# Shaping a nanobody against ComEA

The nanobody covers a patch of *Psychromonas* competence protein ComEA formed by two helical stretches and their adjoining loops. This surface mixes acidic and basic side chains with exposed backbone.

Target sequence: MLKIFTYRLLLVASLFLLSTSTQVLATEKVLDVNSAIEVSEKININQAGAKELAAIKGIGTKKAQAIIEYRETNGDFVSVEELVKVKGIGKGTLKKIAPFISL

Starting nanobody: QVQLVESGGGLVQAGGSLTLSCVASGRTSSIFAMGWFRQAPGKEREFVAAIRWRRGNTNYADSVKGRFTISRDDAKNTVYLQMNSLKPEETAVYYCAADTDGGRTSGEKYYDYWGQGTQVTVSS

Predicted complex (target, then binder):
Amino acid sequence: MLKIFTYRLLLVASLFLLSTSTQVLATEKVLDVNSAIEVSEKININQAGAKELAAIKGIGTKKAQAIIEYRETNGDFVSVEELVKVKGIGKGTLKKIAPFISL
Amino acid sequence: QVQLVESGGGLVQAGGSLTLSCVASGRTSSIFAMGWFRQAPGKEREFVAAIRWRRGNTNYADSVKGRFTISRDDAKNTVYLQMNSLKPEETAVYYCAADTDGGRTSGEKYYDYWGQGTQVTVSS
């Protein structure tokens, strides 16, 4: 009787310790993934290619290509506002896409 | 629509030199950059060097800086990789790649067209 209770208590303690270790590791991994996701949500207009730019709602293939051609001719953008110099991108388009882009 | 053919690979002693060539054909007017990548057995493919087609800027992996030189011949649509002071760990298949997307030149995901690769073997 007493030895059986001792085994049951040890088994419960072992399972509890394994659960805590797993939860701690999963929590740290989730936080790291969330931080990485937040950092990668904005598209860098100086590093992204045409396919990534075209995926932004309001840009599409033609405007994305125009951004690449502007950058290849004039060098890196110095501000997001400089995008209005790109053919087919006006202040209205810039306002719509600004939340999704960075330098 | 872009075809890439590498050449110049082979067997070389450690400390030796090789020059790789890559000839581009097809719709080459769409190329923004040409790059070299390499894959050693059992490893992931890694960036080696790239050159922007119009601006001529070069970019190198830290492990090859000062030993490797990328250059181009616009008239022949050809890019070269001069590899000096070769090390045994640089034994790999070397791939030429063309970026028609315009992204960061070290970013593999921006390269749309790939050659079949050329083997470089550096003996001890």

All structures and binding effects described here are computed, not measured. Numbering is sequential along each chain rather than by an antibody scheme. Each trial modifies the current lead, initially the starting nanobody, and is compared with it.

## 1. Arg55Tyr

Problem: What does Arg55Tyr do in the binder's CDR2 loop?

Solution: The variant is predicted to bind much more weakly. Arginine only grazes target Arg71, Glu72 and Gly75, while tyrosine rests against Glu72. The ring may be poor compensation for losing a positive charge near that glutamate.

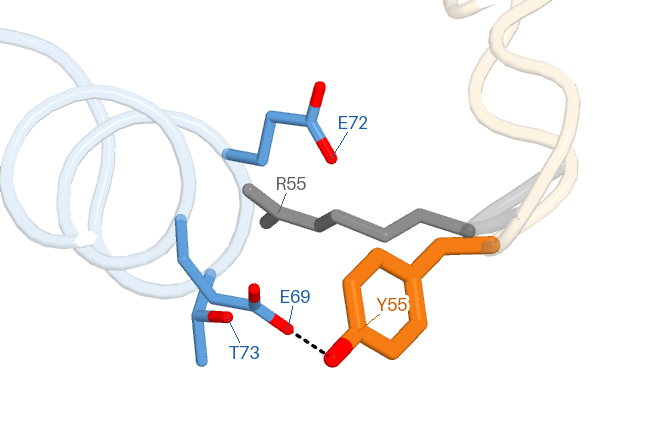
Arg55Tyr (old side chain gray, new orange) near target Glu69, Glu72 and Thr73 (blue), with the old binder overlaid on the new pose. Each close-up shows one of several predicted models, with close polar atoms joined by dashes; some don't hold up in repeat predictions, and the text doesn't count them.

## 2. Arg52Lys

Problem: Does Arg52Lys, a conservative CDR2 change, matter?

Solution: It is predicted to bind more tightly and becomes the current lead. Lysine keeps the salt bridge to target Glu72 and adds packing against it, which may outweigh the nearby like charge of target Arg71.

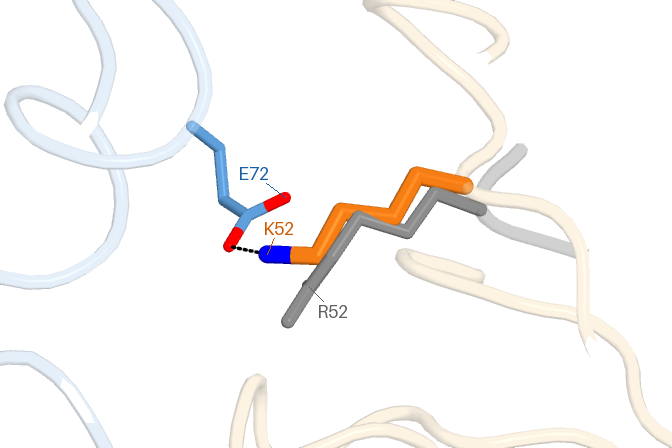
Arg52Lys beside target Glu72.

## 3. Asp101Leu

Problem: How does Asp101Leu fare in CDR3?

Solution: Much weaker binding is predicted. Aspartate lies against target Gly49, Ala50 and Lys51 and hydrogen-bonds to the backbone of the latter two, apparently capping the start of a helix. Leucine's side chain cannot do this, though the variant has no reliable pose to inspect.

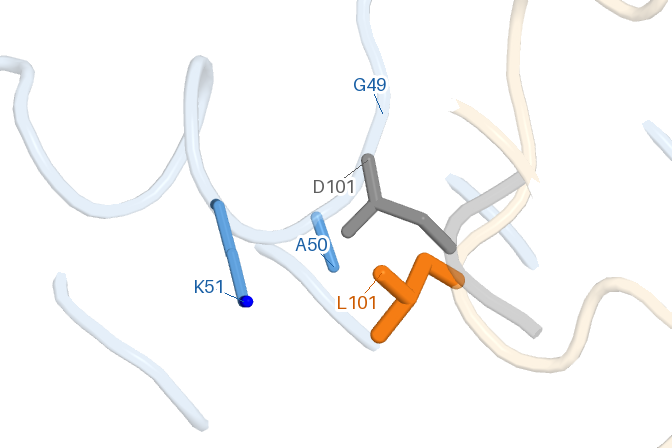
Asp101Leu with target Gly49, Ala50 and Lys51.

## 4. Asp101Gly

Problem: What if Asp101Gly removes that side chain?

Solution: This design is predicted to bind more weakly. Glycine retains the main-chain bond to target Ala50, but the side-chain hydrogen bonds disappear, as does binder Asp112's salt bridge to target Lys51.

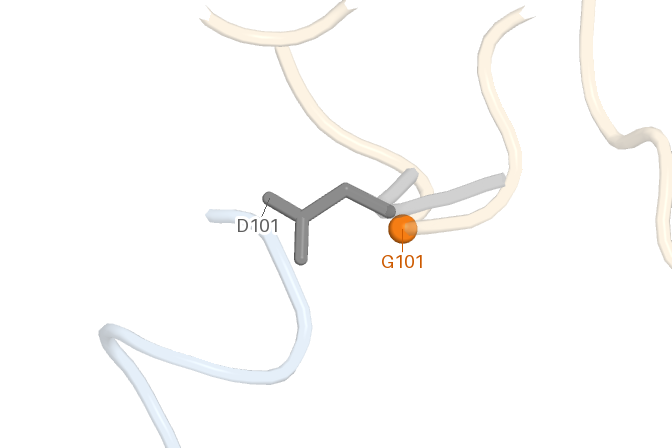
Asp101Gly, with the old binder overlaid on the new pose.

## 5. Lys109Arg

Problem: What follows from Lys109Arg in CDR3?

Solution: Predicted binding is about the same, so lysine stays. Both residues form a salt bridge with target Glu52, suggesting that either positive group serves.

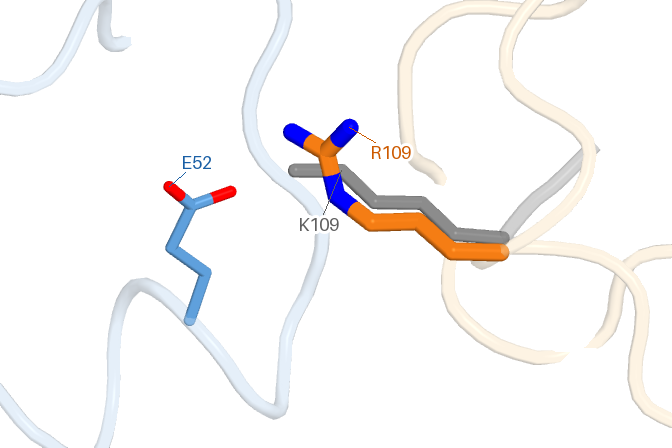
Lys109Arg beside target Glu52.

## 6. Lys52Arg + Arg55Gly

Problem: How does CDR2 respond to Lys52Arg + Arg55Gly?

Solution: The pair is predicted to bind far more weakly. Position 52 keeps its salt bridge to target Glu72 but loses its packing. Glycine gives up Arg55's contacts with target Glu72 and Gly75 and its hydrogen bond to the Thr73 backbone. Both changes may contribute.

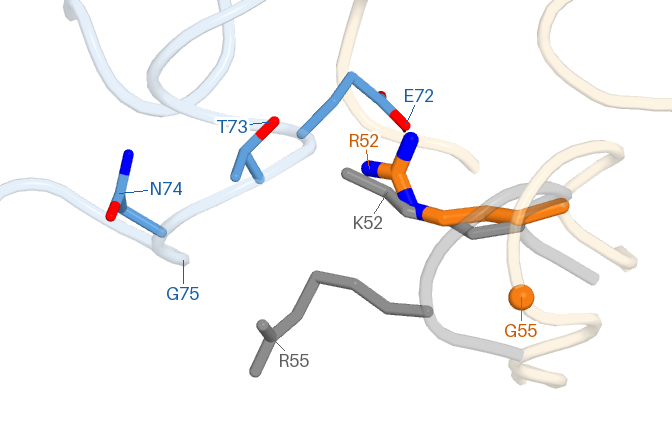
Lys52Arg + Arg55Gly with target Glu72 through Gly75.

## 7. Arg104Ile + Asp112Ser

Problem: What happens when Arg104Ile + Asp112Ser removes two CDR3 charges?

Solution: Binding is predicted to be essentially unchanged, and the current lead stands. Isoleucine preserves the packing and main-chain hydrogen bond with target Gln47, neither of which requires a charge. Serine drops the salt bridge to target Lys51, which seems dispensable in this pairing.

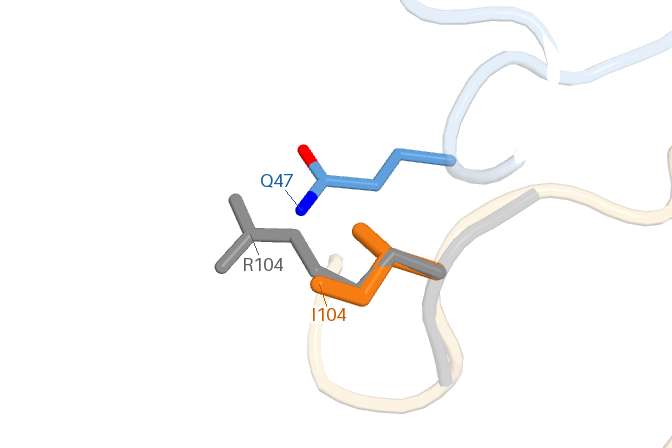
Arg104Ile beside target Gln47.

## 8. Gly103Leu

Problem: What comes of adding a CDR3 side chain through Gly103Leu?

Solution: The nanobody is predicted to bind more weakly. Leucine settles against target Ala48 and Gly49, which glycine only brushes. However, binder Lys52 loses its packing with target Glu72, and binder Lys109 its salt bridge. The added bulk may disturb contacts elsewhere.

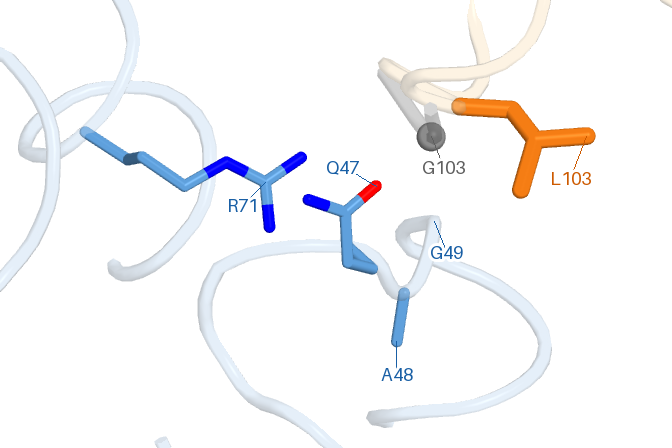
Gly103Leu among target Gln47, Ala48, Gly49 and Arg71.

## 9. Trp53Leu

Problem: Does Trp53Leu in CDR2 make a difference?

Solution: Tighter binding is predicted, and the change is carried forward. Neither residue makes a lasting contact with the target, so the contacts do not explain the gain.

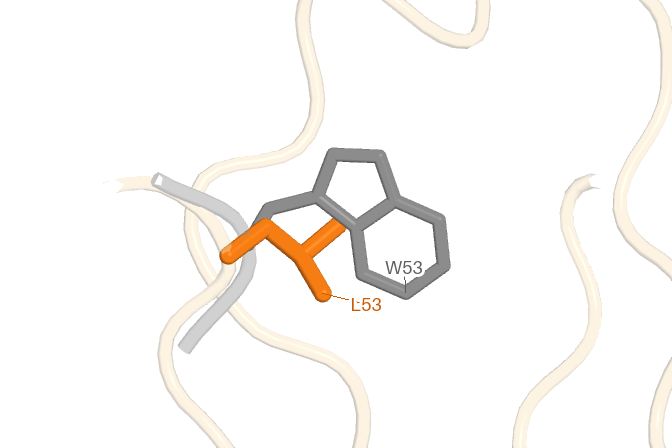
Trp53Leu in the binder.

## 10. Arg55Asn + Asp101Asn

Problem: What do the neutral amides of Arg55Asn + Asp101Asn bring?

Solution: The variant is predicted to bind much more weakly. Asn55 bonds to the backbone of target Glu72 but loses arginine's packing from Glu72 through Gly75. Asn101 keeps the hydrogen bonds to target Ala50 and Lys51, without the negative charge that suits a helix start. Either loss could be responsible.

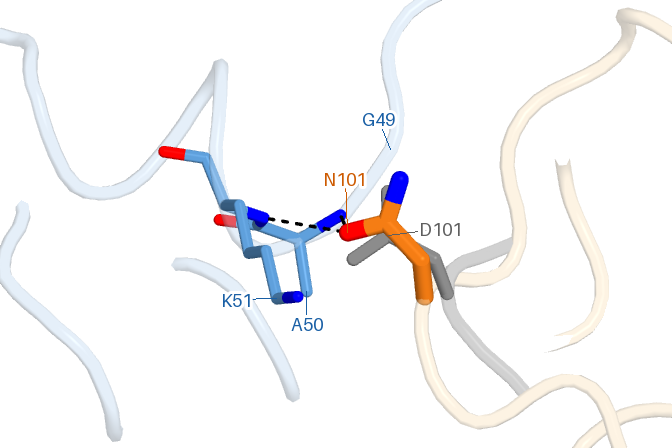
Asp101Asn with target Gly49, Ala50 and Lys51.

## 11. Asp101Leu + Gly102Ser

Problem: How do the neighbouring CDR3 changes Asp101Leu + Gly102Ser perform?

Solution: Far weaker binding is expected, and the pose shifts. Main-chain bonds to target Ala50 and Arg71 survive, but aspartate's side-chain bonds vanish. Trial 3 suggests that leucine alone could account for the result.

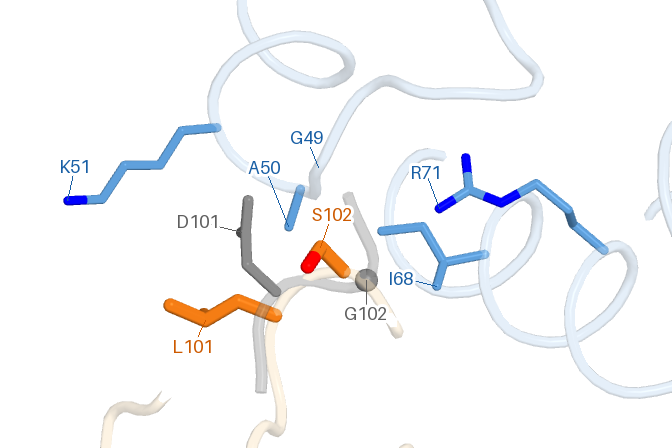
Asp101Leu + Gly102Ser near target Ala50, Lys51, Ile68 and Arg71.

## 12. Arg55Gly

Problem: What does Arg55Gly do by itself?

Solution: It is predicted to bind far more weakly. The packing along target Glu72 through Gly75 and the bond to the Thr73 backbone are gone. Binder Arg104 gains a salt bridge to target Glu72, apparently too little to replace a long side chain lying across this helix end.

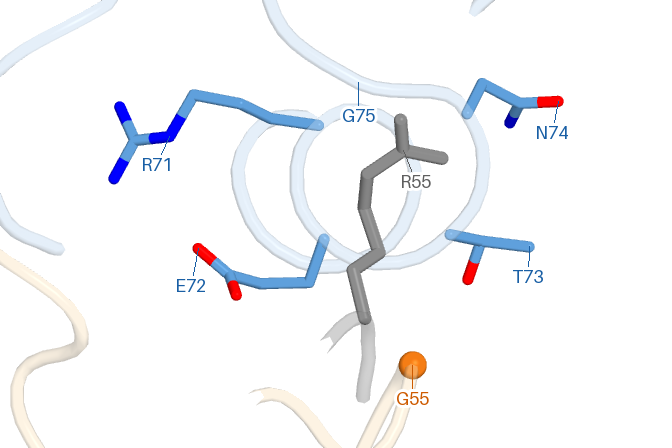
Arg55Gly with target Arg71 through Gly75.

## 13. Phe32Tyr + Asp99Asn

Problem: What is the effect of Phe32Tyr + Asp99Asn, in CDR1 and CDR3 respectively?

Solution: This design is predicted to bind more tightly and becomes the current lead. Tyrosine keeps the ring against target Ile68 and Glu72, adding packing and a hydrogen bond with Glu69. Position 99 has no stable target contact before or after. The new hydroxyl is a plausible cause, but neither change is tested alone.

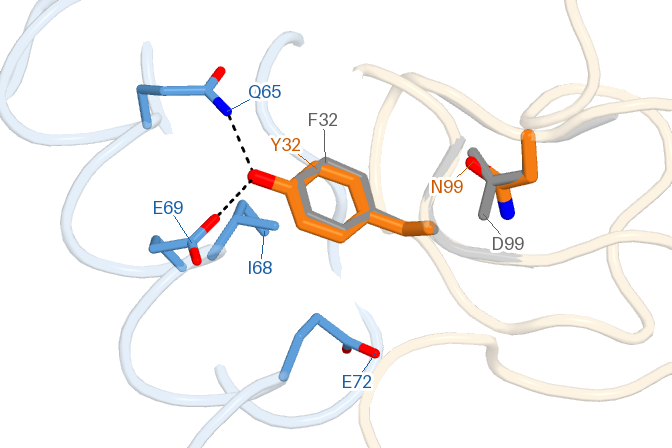
Phe32Tyr + Asp99Asn with target Gln65, Ile68, Glu69 and Glu72.

## 14. Asp101Val + Gly102Leu

Problem: What if Asp101Val + Gly102Leu makes CDR3 more hydrophobic?

Solution: Predicted binding is much weaker. No dependable pose emerges, so we can only infer that valine forfeits aspartate's side-chain hydrogen bonds and that leucine may crowd the loop.

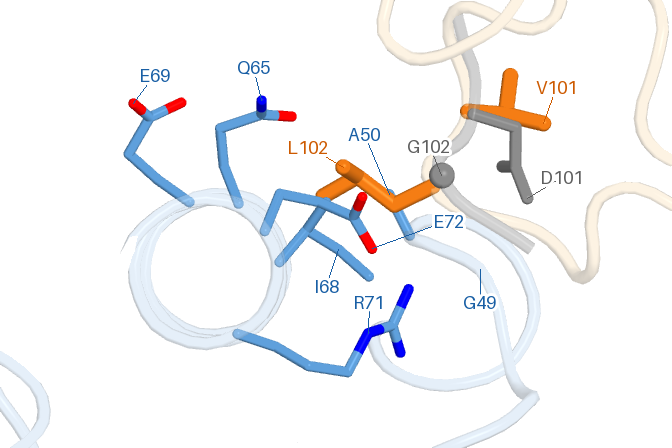
Asp101Val + Gly102Leu laid onto the earlier pose, near target Gly49, Ala50, Ile68 and Arg71.

## 15. Asp101Asn + Gly102Leu

Problem: And the more polar pairing, Asp101Asn + Gly102Leu?

Solution: It too is predicted to bind much more weakly. Asn101 retains only the main-chain bond to target Ala50. Leu102 reaches target Ile68, while binder Tyr32 loses both its packing there and its bond to target Glu69.

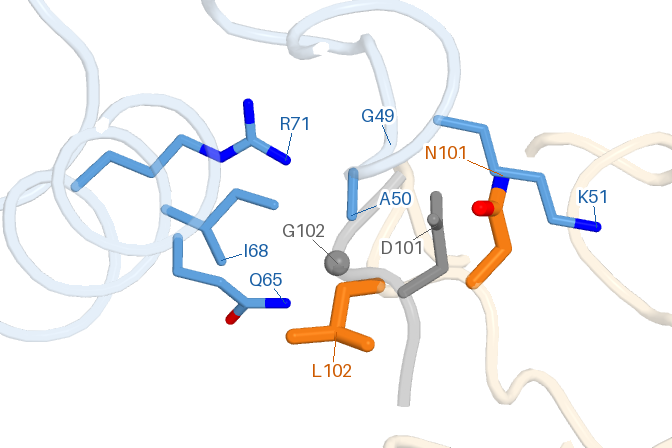
Asp101Asn + Gly102Leu near target Ala50, Lys51, Ile68 and Arg71.

## 16. Gly102Tyr

Problem: With binder Asp101 left in place, what does Gly102Tyr do?

Solution: The variant is predicted to bind far more weakly. The backbone bond to target Arg71 persists and the new ring meets target Ile68, but binder Tyr32 again loses its Ile68 packing and Glu69 hydrogen bond. A large residue here seems to compete with Tyr32 for space.

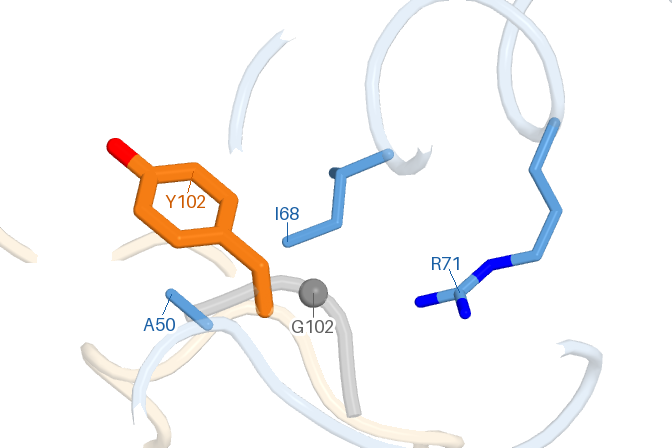
Gly102Tyr with target Ala50, Ile68 and Arg71.

## 17. Arg54Asn + Gly103Trp

Problem: How does Arg54Asn + Gly103Trp, spanning CDR2 and CDR3, turn out?

Solution: Much weaker binding is predicted, with no trustworthy pose. Asparagine cannot reproduce Arg54's salt bridge to target Glu69, and tryptophan adds bulk where leucine is already unfavorable. Their effects cannot be separated.

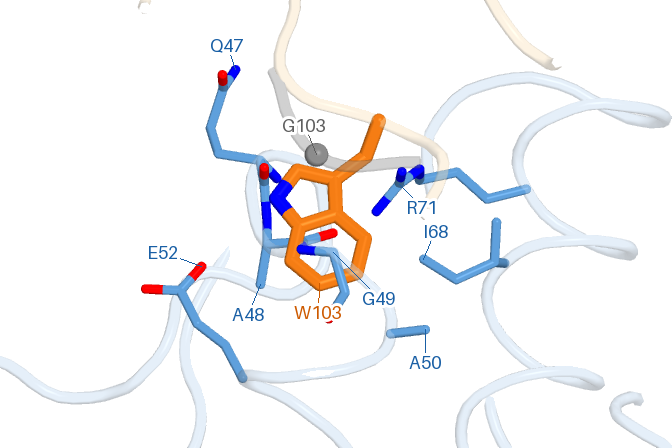
Gly103Trp laid onto the earlier pose, near target Gln47, Ala48, Gly49 and Arg71.

## What this target wants

The best design carries Phe32Tyr + Arg52Lys + Trp53Leu + Asp99Asn. It is predicted to bind much more tightly than the starting nanobody, with a confidently modelled interface.

Final nanobody: QVQLVESGGGLVQAGGSLTLSCVASGRTSSIYAMGWFRQAPGKEREFVAAIKLRRGNTNYADSVKGRFTISRDDAKNTVYLQMNSLKPEETAVYYCAANTDGGRTSGEKYYDYWGQGTQVTVSS

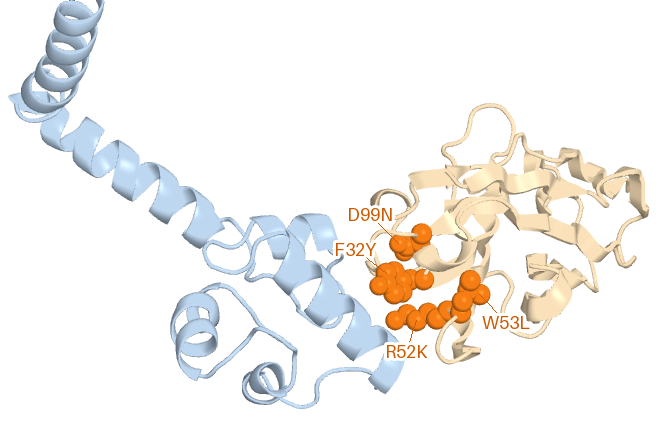
The final complex, with the target pale blue, the binder pale orange and the changed side chains as orange spheres.

Around target Glu69 and Glu72, the predictions favor positive binder side chains: Lys52 and Arg54 for salt bridges, and Arg55 to stretch across the helix end. They also favor leucine over tryptophan at binder position 53, and an aromatic hydrogen-bond donor, Tyr32, tested only together with Asn99.

In CDR3, they favor Asp101 against the backbone of target Ala50 and Lys51, followed by glycines at 102 and 103. Target Glu52 is met by binder Tyr110 and either lysine or arginine at 109, while binder positions 104 and 112 appear tolerant.

The predictions argue against replacing binder Arg55 or Asp101, and against bulk at 102 or 103, where new packing comes with the loss of established contacts.